# Shaping a nanobody against a GNAT acetyltransferase

A tyrosine sits on a loop of this GNAT-family acetyltransferase from Limosilactobacillus, offering a binder both an aromatic face and a hydroxyl group. Every structure and outcome here reflects a computer's prediction rather than an experiment.

Target sequence: MLSFRRATPNDLPRIVTIYNSAVPSHDITDDEMPITVDSRQEWLNHFNDRFPIWVVISDSTIIGWCSLGQFYPHQAYQFSAEISIYLASDTQGRGYGKQILNFIDQQITDNLDIKTVIAYVYENNLPSQKLFQKCGYQQCGVLPQISIIDGELRTLKIFVKHFNL

Starting nanobody: QVQLQESGGGLVQAGGSLRLSCAASGTDFSIYLMGWYRQAPGKERELVAGIYSNGKLVYADSVKGRFTISRDNAKNTVYLQMNSLKPEDTAVYYCAVIDKSEYAEFALLAYWGQGTQVTVSS

Predicted starting complex, target first:
Amino acid sequence: MLSFRRATPNDLPRIVTIYNSAVPSHDITDDEMPITVDSRQEWLNHFNDRFPIWVVISDSTIIGWCSLGQFYPHQAYQFSAEISIYLASDTQGRGYGKQILNFIDQQITDNLDIKTVIAYVYENNLPSQKLFQKCGYQQCGVLPQISIIDGELRTLKIFVKHFNL
Amino acid sequence: QVQLQESGGGLVQAGGSLRLSCAASGTDFSIYLMGWYRQAPGKERELVAGIYSNGKLVYADSVKGRFTISRDNAKNTVYLQMNSLKPEDTAVYYCAVIDKSEYAEFALLAYWGQGTQVTVSS
């Protein structure tokens, strides 16, 4: 049902729209909300064949995007990636999250030199926590009250999965 | 490499004051969050006070009006002035420096101090 392809600069307007619909934040810790296409040109250029970004397609329509971004620009983290998954708000709750994670796992196994994938999930986002756990991620940490969203302190949980070890 | 040096903890009577300091080296002041957490026995670590990269200050409700966080950019040092101390403020206080990877959405790297004990006797 879903298909995937590498994102191109022409996809940026849709990527930005999906991101802004999925992350409704105006807090001080997220100064770039809502984000703009212009603000993301350089961001898009940091993805590459080793750390990819894809668009998620259903029925010829881009309904989401996903990425394995370089975790930190230091040699010690050269095999570590941060996973991001975003779906248009009207497509959530349809099992697409699991399909996207399975696609990413297969890409890592077959095509990418990535050994550690890290996911950050807010403590109150139980569906995403369960999704990652069902897909073999384990909670490895917590950042208590690290973010302000809508005037509320939010705790971020850290999940990890290891590959190609 | 980021290194954190904490000082200023100790034993104090209720109603007293302490000033914690945390000097950070190996980092840039454009870091996402710099501040203080605390952990009492049997409790989860909680934010006490912080300074975000945009300069906004945050305080736990339990310390508002009594604690003041400040930063000296020239010394890469954050201070926590703790006034009107109560026995419930007794905890290990941890300096925290949270770095964020450029171009990542979260990718937060947390650096924790070793902790300094604050004990408030009645």
């Amino acid at each position: 049902m879903l298909s995937f392809r590498r994102a191109t600069p022409n996809d940026l307007p849709r990527i930005v729209t999906i991101y802004n619909s999925a992350v409704p934040s105006h807090d001080i810790t997220d100064d770039e909300m809502p984000i703009t296409v212009d603000s993301r040109q350089e961001w898009l250029n940091h993805f590459n064949d080793r750390f990819p970004i894809w668009v998620v397609i259903s029925d010829s329509t881009i309904i989401g995007w996903c990425s394995l971004g370089q975790f930190y620009p230091h040699q010690a983290y050269q095999f570590s990636a941060e996973i991001s998954i975003y779906l248009a708000s009207d497509t959530q709750g349809r099992g697409y999250g699991k399909q996207i994670l399975n696609f990413i796992d297969q890409q890592i196994t077959d095509n990418l030199d990535i050994k550690t994938v890290i996911a950050y999930v807010y403590e109150n986002n139980l569906p995403s926590q369960k999704l990652f756990q069902k897909c073999g991620y384990q909670q490895c940490g917590v950042l208590p009250q690290i973010s302000i969203i809508d005037g509320e302190l939010r705790t971020l949980k850290i999940f990890v999965k290891h590959f190609n070890l | 490499q980021v290194q954190l040096q904490e000082s200023g903890g100790g034993l104090v009577q209720a109603g007293g004051s302490l000033r914690l300091s945390c000097a950070a080296s190996g980092t840039d002041f454009s870091i996402y969050l710099m501040g203080w957490y605390r952990q009492a026995p049997g409790k989860e670590r909680e934010l006490v006070a912080g300074i975000y990269s945009n300069g906004k200050l945050v305080y736990a409700d339990s310390v508002k009006g009594r604690f003041t966080i400040s930063r000296d950019n020239a010394k890469n040092t954050v201070y926590l002035q703790m006034n009107s101390l109560k026995p419930e403020d007794t905890a290990v206080y941890y300096c925290a420096v949270i770095d964020k990877s450029e171009y990542a959405e979260f990718a937060l790297l947390a650096y924790w101090g070793q902790g300094t004990q604050v004990t408030v006797s009645s």

Numbering runs sequentially along each chain, without an antibody scheme. Initially, the nanobody's third binding loop, CDR3, met that tyrosine, target Tyr72, and reached target Glu82 and Tyr120. CDR1, CDR2 and the framework covered the region around target Ile146. Each variant was built on and compared with the best design so far, called the reference.

## 1. Y32V, N54Q, D99N, L109F

Combining Y32V, N54Q, D99N and L109F brought a large predicted loss. Binder Tyr32, Asn54 and Asp99 had hydrogen-bonded to target Ser147, Asp31 and Tyr72, respectively, while binder Leu109 lay against aromatic rings. With every CDR altered and no reliable placement for the variant, the cause stayed open.

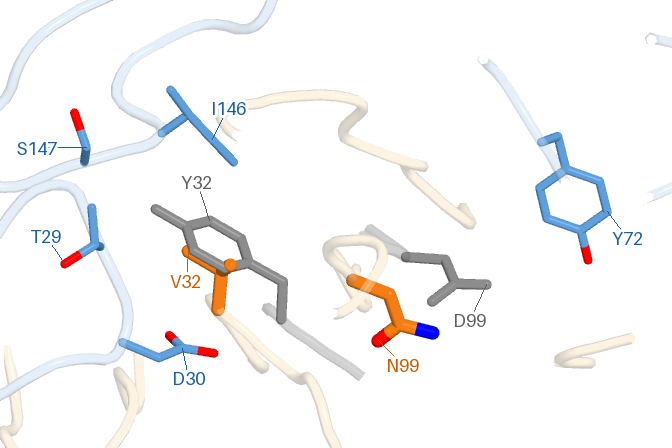
Y32V and D99N near target Thr29, Tyr72 and Ser147, with old side chains gray, new ones orange and target residues blue. In every panel, a dashed line is a polar contact in that particular model; the text follows the consensus of the predictions, so the two can differ.

## 2. Y103N, E105N

The CDR3 pair Y103N and E105N was predicted to bind far worse. Binder Tyr103 had rested on the target helix carrying Trp43, and binder Glu105 had hydrogen-bonded to target Ser84 and Tyr86. Asparagine may be too short for these jobs, though the new geometry was uncertain.

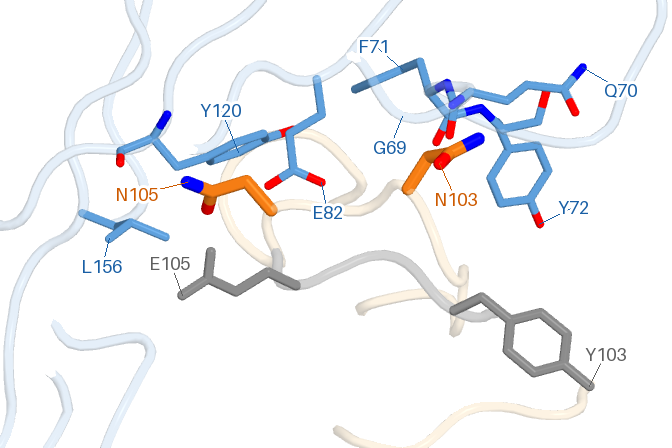
E105N and Y103N overlaid on the reference pose, with target Phe71, Tyr72 and Glu82.

## 3. Y32E

Y32E alone, in CDR1, was predicted to impair binding severely. The tyrosine had leaned on target Thr29 and Ile146 and hydrogen-bonded to Ser147. No dependable complex emerged, but a carboxylate is probably a poor substitute for a ring covering this partly hydrophobic patch.

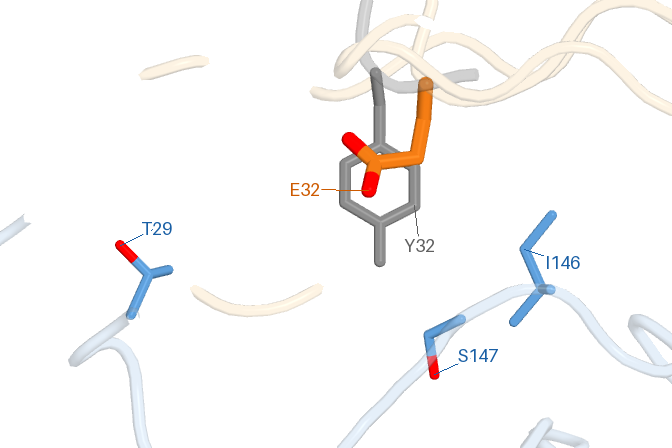
Y32E beside target Thr29, Ile146 and Ser147.

## 4. S53G

S53G, in CDR2, gave a predicted gain and became the reference. Neither serine nor glycine touched the target consistently, and binder Val58 lost contact with target Leu153, so the contacts do not explain the result. Glycine may simply let the loop bend more comfortably.

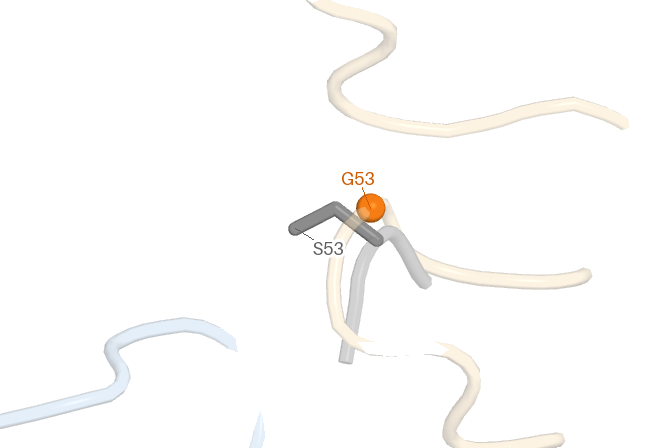
S53G, with no target residue close enough to draw.

## 5. Y32M, F106Y

Y32M with F106Y was predicted to be highly damaging, leaving the binding mode unresolved. Methionine lacks the hydroxyl that binder Tyr32 offered target Ser147. Binder Phe106 had nestled among target Tyr120, Tyr122 and Leu156, where an added hydroxyl might not fit.

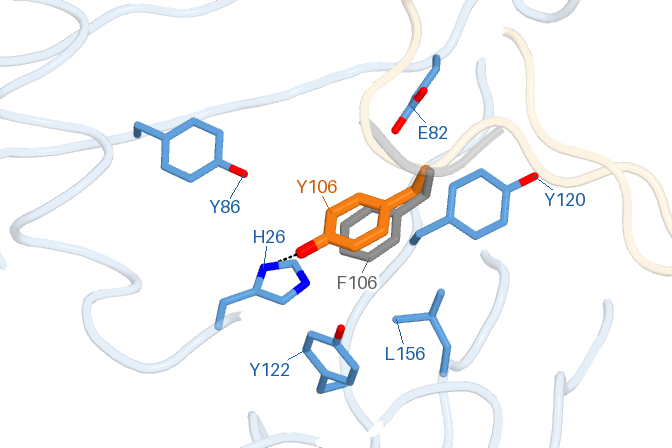
F106Y among target Tyr120, Tyr122 and Leu156.

## 6. L57R, Y103F, A107L, L108Y

L57R, Y103F, A107L and L108Y produced a steep predicted loss. Binder Leu57 had no lasting contact, but the backbones of binder Ala107 and Leu108 had hydrogen-bonded to target Glu82 and Tyr120. Larger side chains could obstruct that close approach, although no trustworthy structure was available to check.

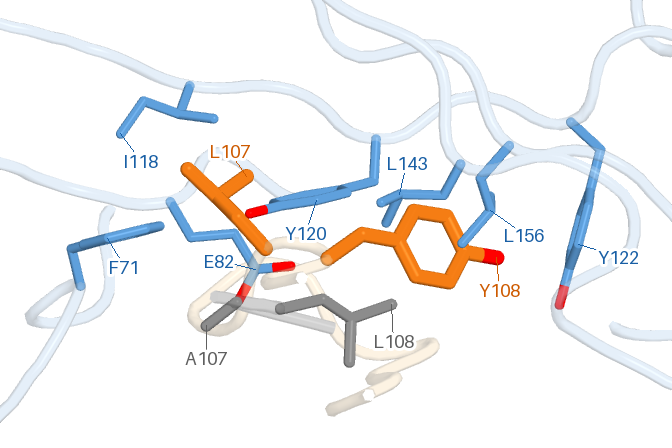
L108Y and A107L overlaid on the reference pose, with target Phe71, Glu82 and Tyr120.

## 7. N54L, A107Y

With N54L and A107Y, the nanobody was predicted to bind much worse and could not be placed reliably. Leucine cannot reproduce binder Asn54's side-chain hydrogen bonds to target Asp31 and the Ile28 backbone. Tyrosine may also have crowded the spot where binder Ala107 met target Phe71.

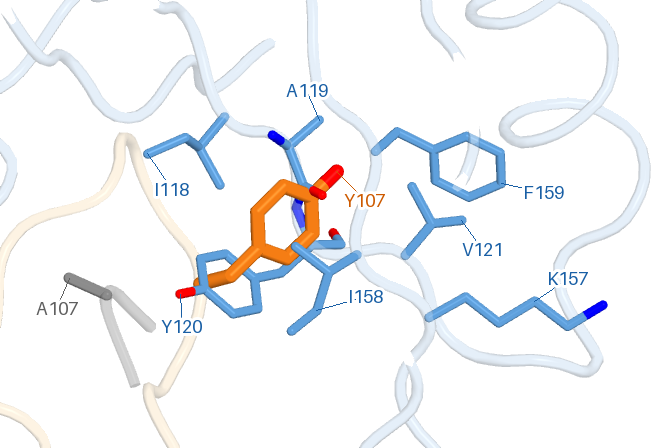
A107Y overlaid on the reference pose, with target Ile118, Tyr120 and Phe159.

## 8. F29D

The single CDR1 change F29D caused a large predicted loss. In the reference, binder Phe29 lay against target Tyr72. Losing that aromatic contact may have mattered in this setting, but the aspartate's position remained unclear.

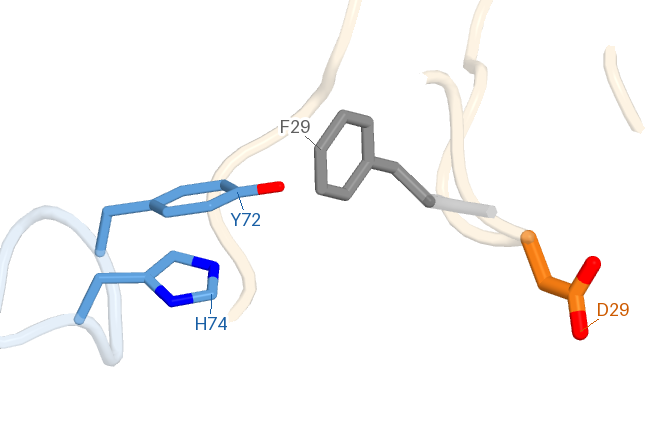
F29D overlaid on the reference pose, with target Tyr72 and His74.

## 9. K56L, F106Q

K56L and F106Q were predicted to improve binding greatly, and both were carried forward. Binder Leu56 kept the lysine's contact with target Ile28, a natural partner for a hydrophobic side chain. Binder Gln106 retained the backbone hydrogen bond to target Glu82 but gave up the ring's contacts with target Tyr120, Tyr122 and Leu156.

Next door, binder Glu105 traded its bond to target Ser84 for a salt bridge with target Arg40 and a hydrogen bond to Trp43, which binder Tyr103 released. It also escaped the like charge of target Glu82. Better charge pairing plausibly drove the gain, though neither change can be credited alone.

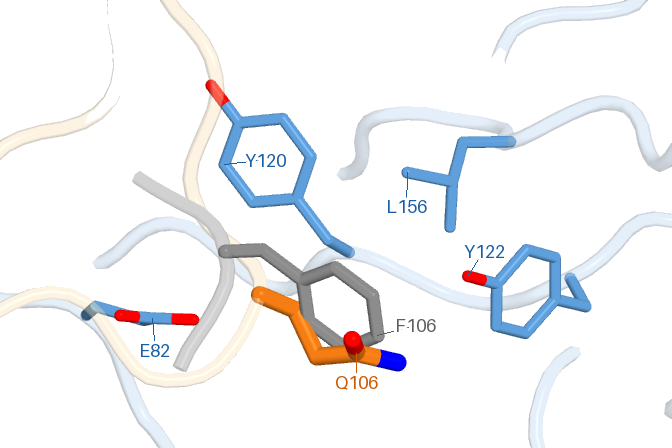
F106Q with target Glu82, Tyr120, Tyr122 and Leu156.

## 10. Y103N, A104I, L108I, A110M

Y103N, A104I, L108I and A110M, all in CDR3, were predicted to be very damaging. Binder Tyr103 and Leu108 had contacted target His46 and Leu143, while the alanines only grazed the surface. Lost packing or added bulk could be responsible, but the modelled complex was too uncertain to tell.

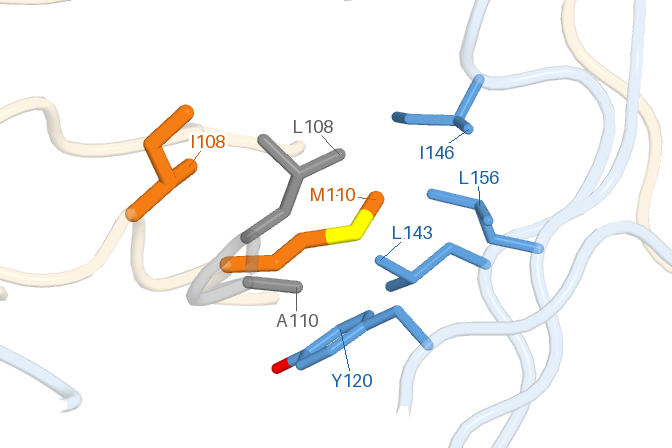
L108I and A110M overlaid on the reference pose, with target Tyr120 and Leu143.

## 11. L33S, K100S, E105M, L108M

Together, L33S, K100S, E105M and L108M were predicted to impair binding sharply, and no convincing arrangement emerged. Salt bridges had joined binder Lys100 to target Asp30 and binder Glu105 to target Arg40. Neutral replacements can form neither, which likely contributed.

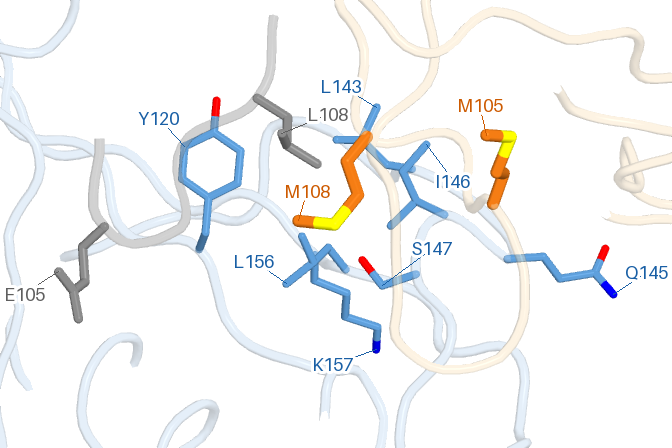
E105M and L108M overlaid on the reference pose, with target Tyr120, Leu143 and Ile146.

## 12. F29D, D99T, S101N, E102P

F29D, D99T, S101N and E102P yielded a predicted gain, making this the new reference. Binder Thr99 kept the aspartate's hydrogen bond to target Tyr72 and added one from its backbone, as did binder Lys100 and Ala107. Binder Asn101 stayed against that ring and gained bonds to the backbone of target Gln70 and Phe71. Binder Pro102 made no regular contact but may have stiffened the loop.

Binder Phe29 had already lost its steady contact in the preceding reference, whereas Asp29 touched target Tyr72 and hydrogen-bonded to His74. Given variant 8, either the effect of F29D depended on its surroundings or the other changes outweighed its cost.

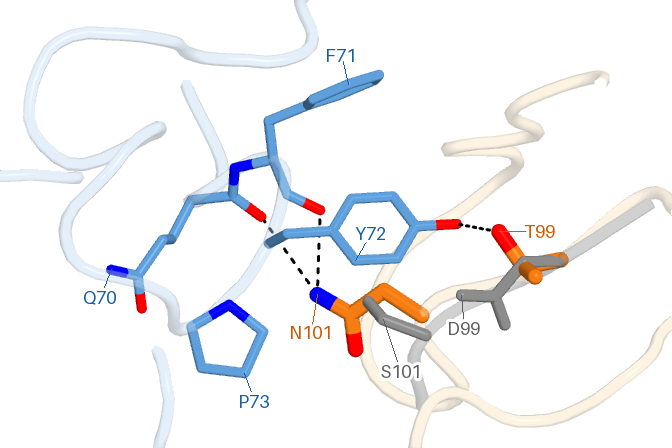
S101N and D99T beside target Gln70, Phe71, Tyr72 and Pro73.

## 13. Y32N, N54D, E105Y, L108Y

The variant carrying Y32N, N54D, E105Y and L108Y was predicted to bind far worse. Binder Asn32 only brushed target Ile146, and binder Asp54 disengaged, perhaps repelled by target Asp31. Both new tyrosines hydrogen-bonded to target Asp30, but the salt bridge to target Arg40 vanished. The fresh contacts apparently could not compensate.

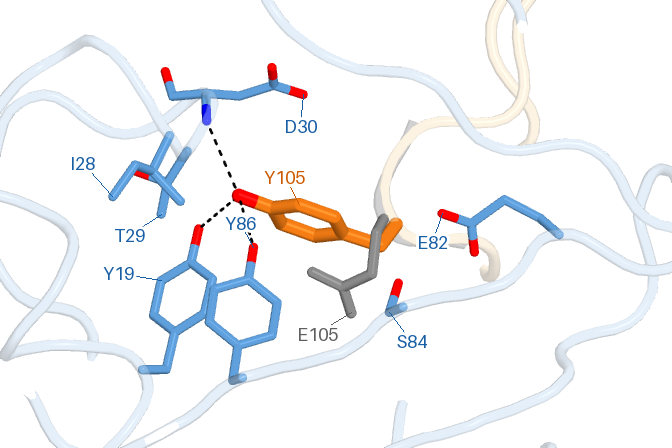
E105Y among target Tyr19, Thr29, Asp30 and Tyr86.

## 14. Y32L, P102I, Y103L, L108I

Y32L, P102I, Y103L and L108I led to a heavy predicted loss, without a credible bound structure. Binder Tyr32 had been hydrogen-bonding to target Thr29, Ser147 and the Ile146 backbone, which leucine's side chain cannot do. Removing binder Tyr103's ring from target Glu42 and His46 may have added to the cost.

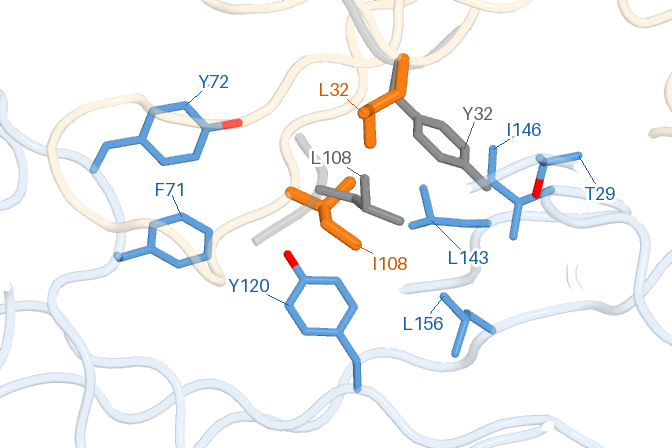
L108I and Y32L overlaid on the reference pose, with target Thr29, Tyr120 and Ile146.

## 15. L56R, I98T, K100L, L109N

Introducing L56R, I98T, K100L and L109N was predicted to be severely damaging. Polar side chains replaced the hydrophobic ones facing target Ile28, Ile146 and Phe71, while target Asp30 lost its lysine partner. The chemistry looked mismatched throughout, although the variant's own contacts could not be determined.

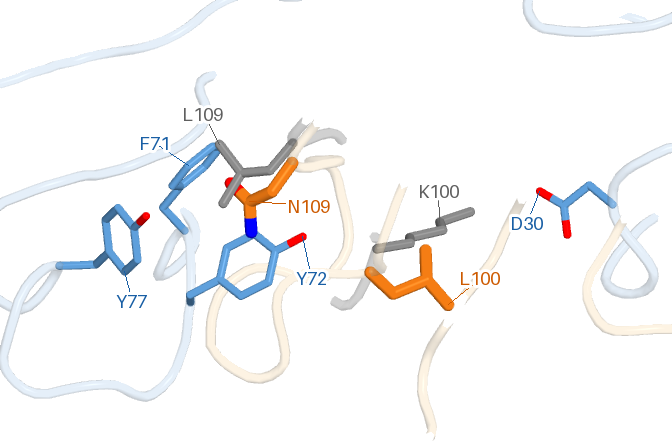
L109N and K100L overlaid on the reference pose, with target Asp30, Phe71 and Tyr72.

## 16. A107P, L109Q

A107P plus L109Q was predicted to impair binding greatly. Binder Pro107, which has no backbone NH, lost alanine's hydrogen bonds to target Tyr72 and Glu82. Binder Gln109 merely skimmed the cluster of target Phe71, Tyr72 and Tyr77, a surface that probably suits leucine better.

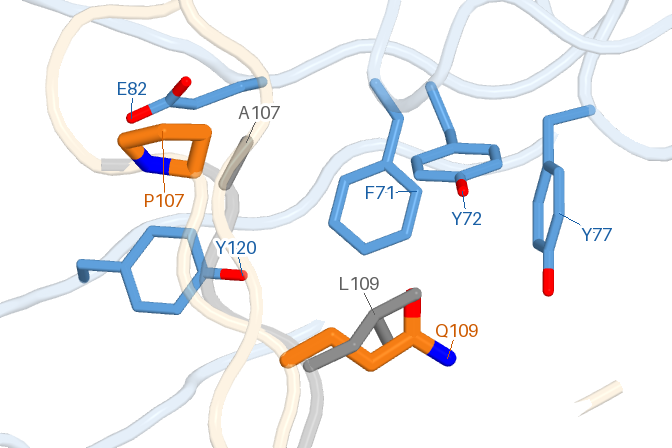
L109Q and A107P with target Phe71, Tyr72, Tyr77 and Glu82.

## 17. D29Y, Y103G

Pairing D29Y with Y103G meant a large predicted loss. Binder Tyr29 still touched target Tyr72 but dropped the hydrogen bond to His74. Binder Gly103 let go of the target helix, and its flexibility may explain why binder Glu105 lost its bond to target Tyr86.

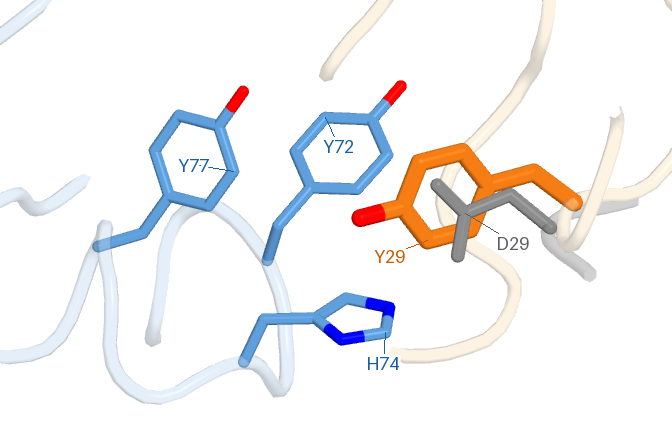
D29Y near target Tyr72, His74 and Tyr77.

## 18. Y32Q, L109I

After Y32Q and L109I, the nanobody was predicted to bind much worse. Binder Ile109 kept leucine's aromatic partners, whereas binder Gln32 held none of the tyrosine's contacts with target Thr29, Ile146 and Ser147. That points toward Y32Q without isolating it.

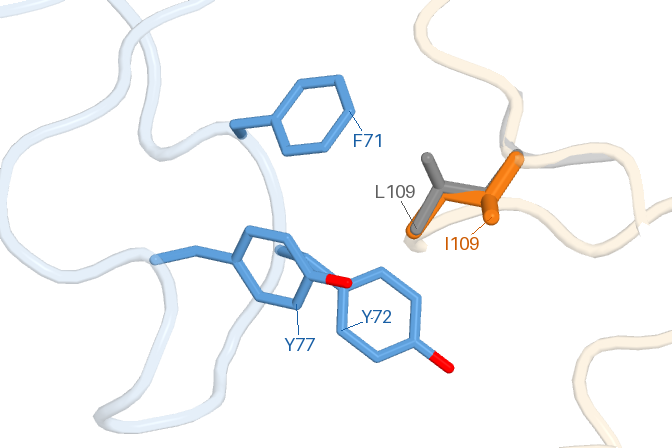
L109I against target Phe71, Tyr72 and Tyr77.

## What this target wants

The best design was variant 12, predicted to bind far better than the start. It carried F29D, S53G, K56L, D99T, S101N, E102P and F106Q.

Final sequence: QVQLQESGGGLVQAGGSLRLSCAASGTDDSIYLMGWYRQAPGKERELVAGIYGNGLLVYADSVKGRFTISRDNAKNTVYLQMNSLKPEDTAVYYCAVITKNPYAEQALLAYWGQGTQVTVSS

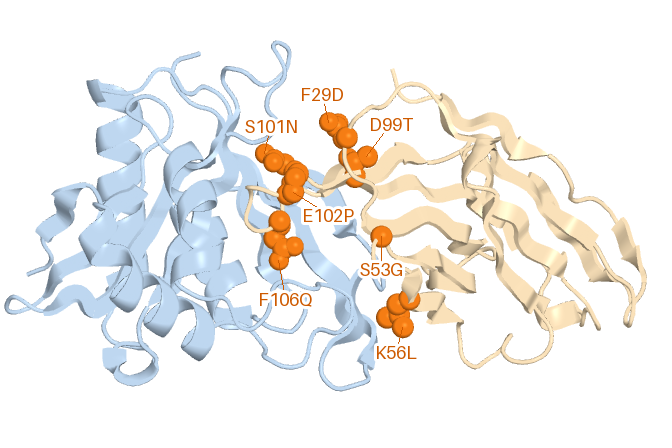
The final complex, with the target pale blue, the binder pale orange and side chains that differ from the start as orange spheres.

The predictions favor a binder that surrounds the target's Tyr72 loop with hydrogen bonds, here from Asp29, Thr99 and Asn101, and sets hydrophobic Leu109 against its rings. They also favor complementary charges: binder Lys100 at target Asp30, and binder Glu105 at target Arg40. Target Glu82 was met by the backbone of binder Gln106 and small Ala107, with binder Leu108 lying against target Tyr120 and Leu143.

Elsewhere, the preferred binder keeps Tyr32 at target Ile146 and Ser147, Tyr103 on the target helix, neutral Asn54 beside target Asp31 and Leu56 against target Ile28. Glycine is favored at binder position 53, despite making no steady contact.

The predictions discourage replacing binder Tyr32 or Tyr103, removing the salt bridges, putting bulk or proline at binder position 107, and making position 109 polar. Most of these warnings rest on combined changes. Tyr32 has the firmest support, since every variant replacing it was predicted to bind far worse, including one that changed nothing else.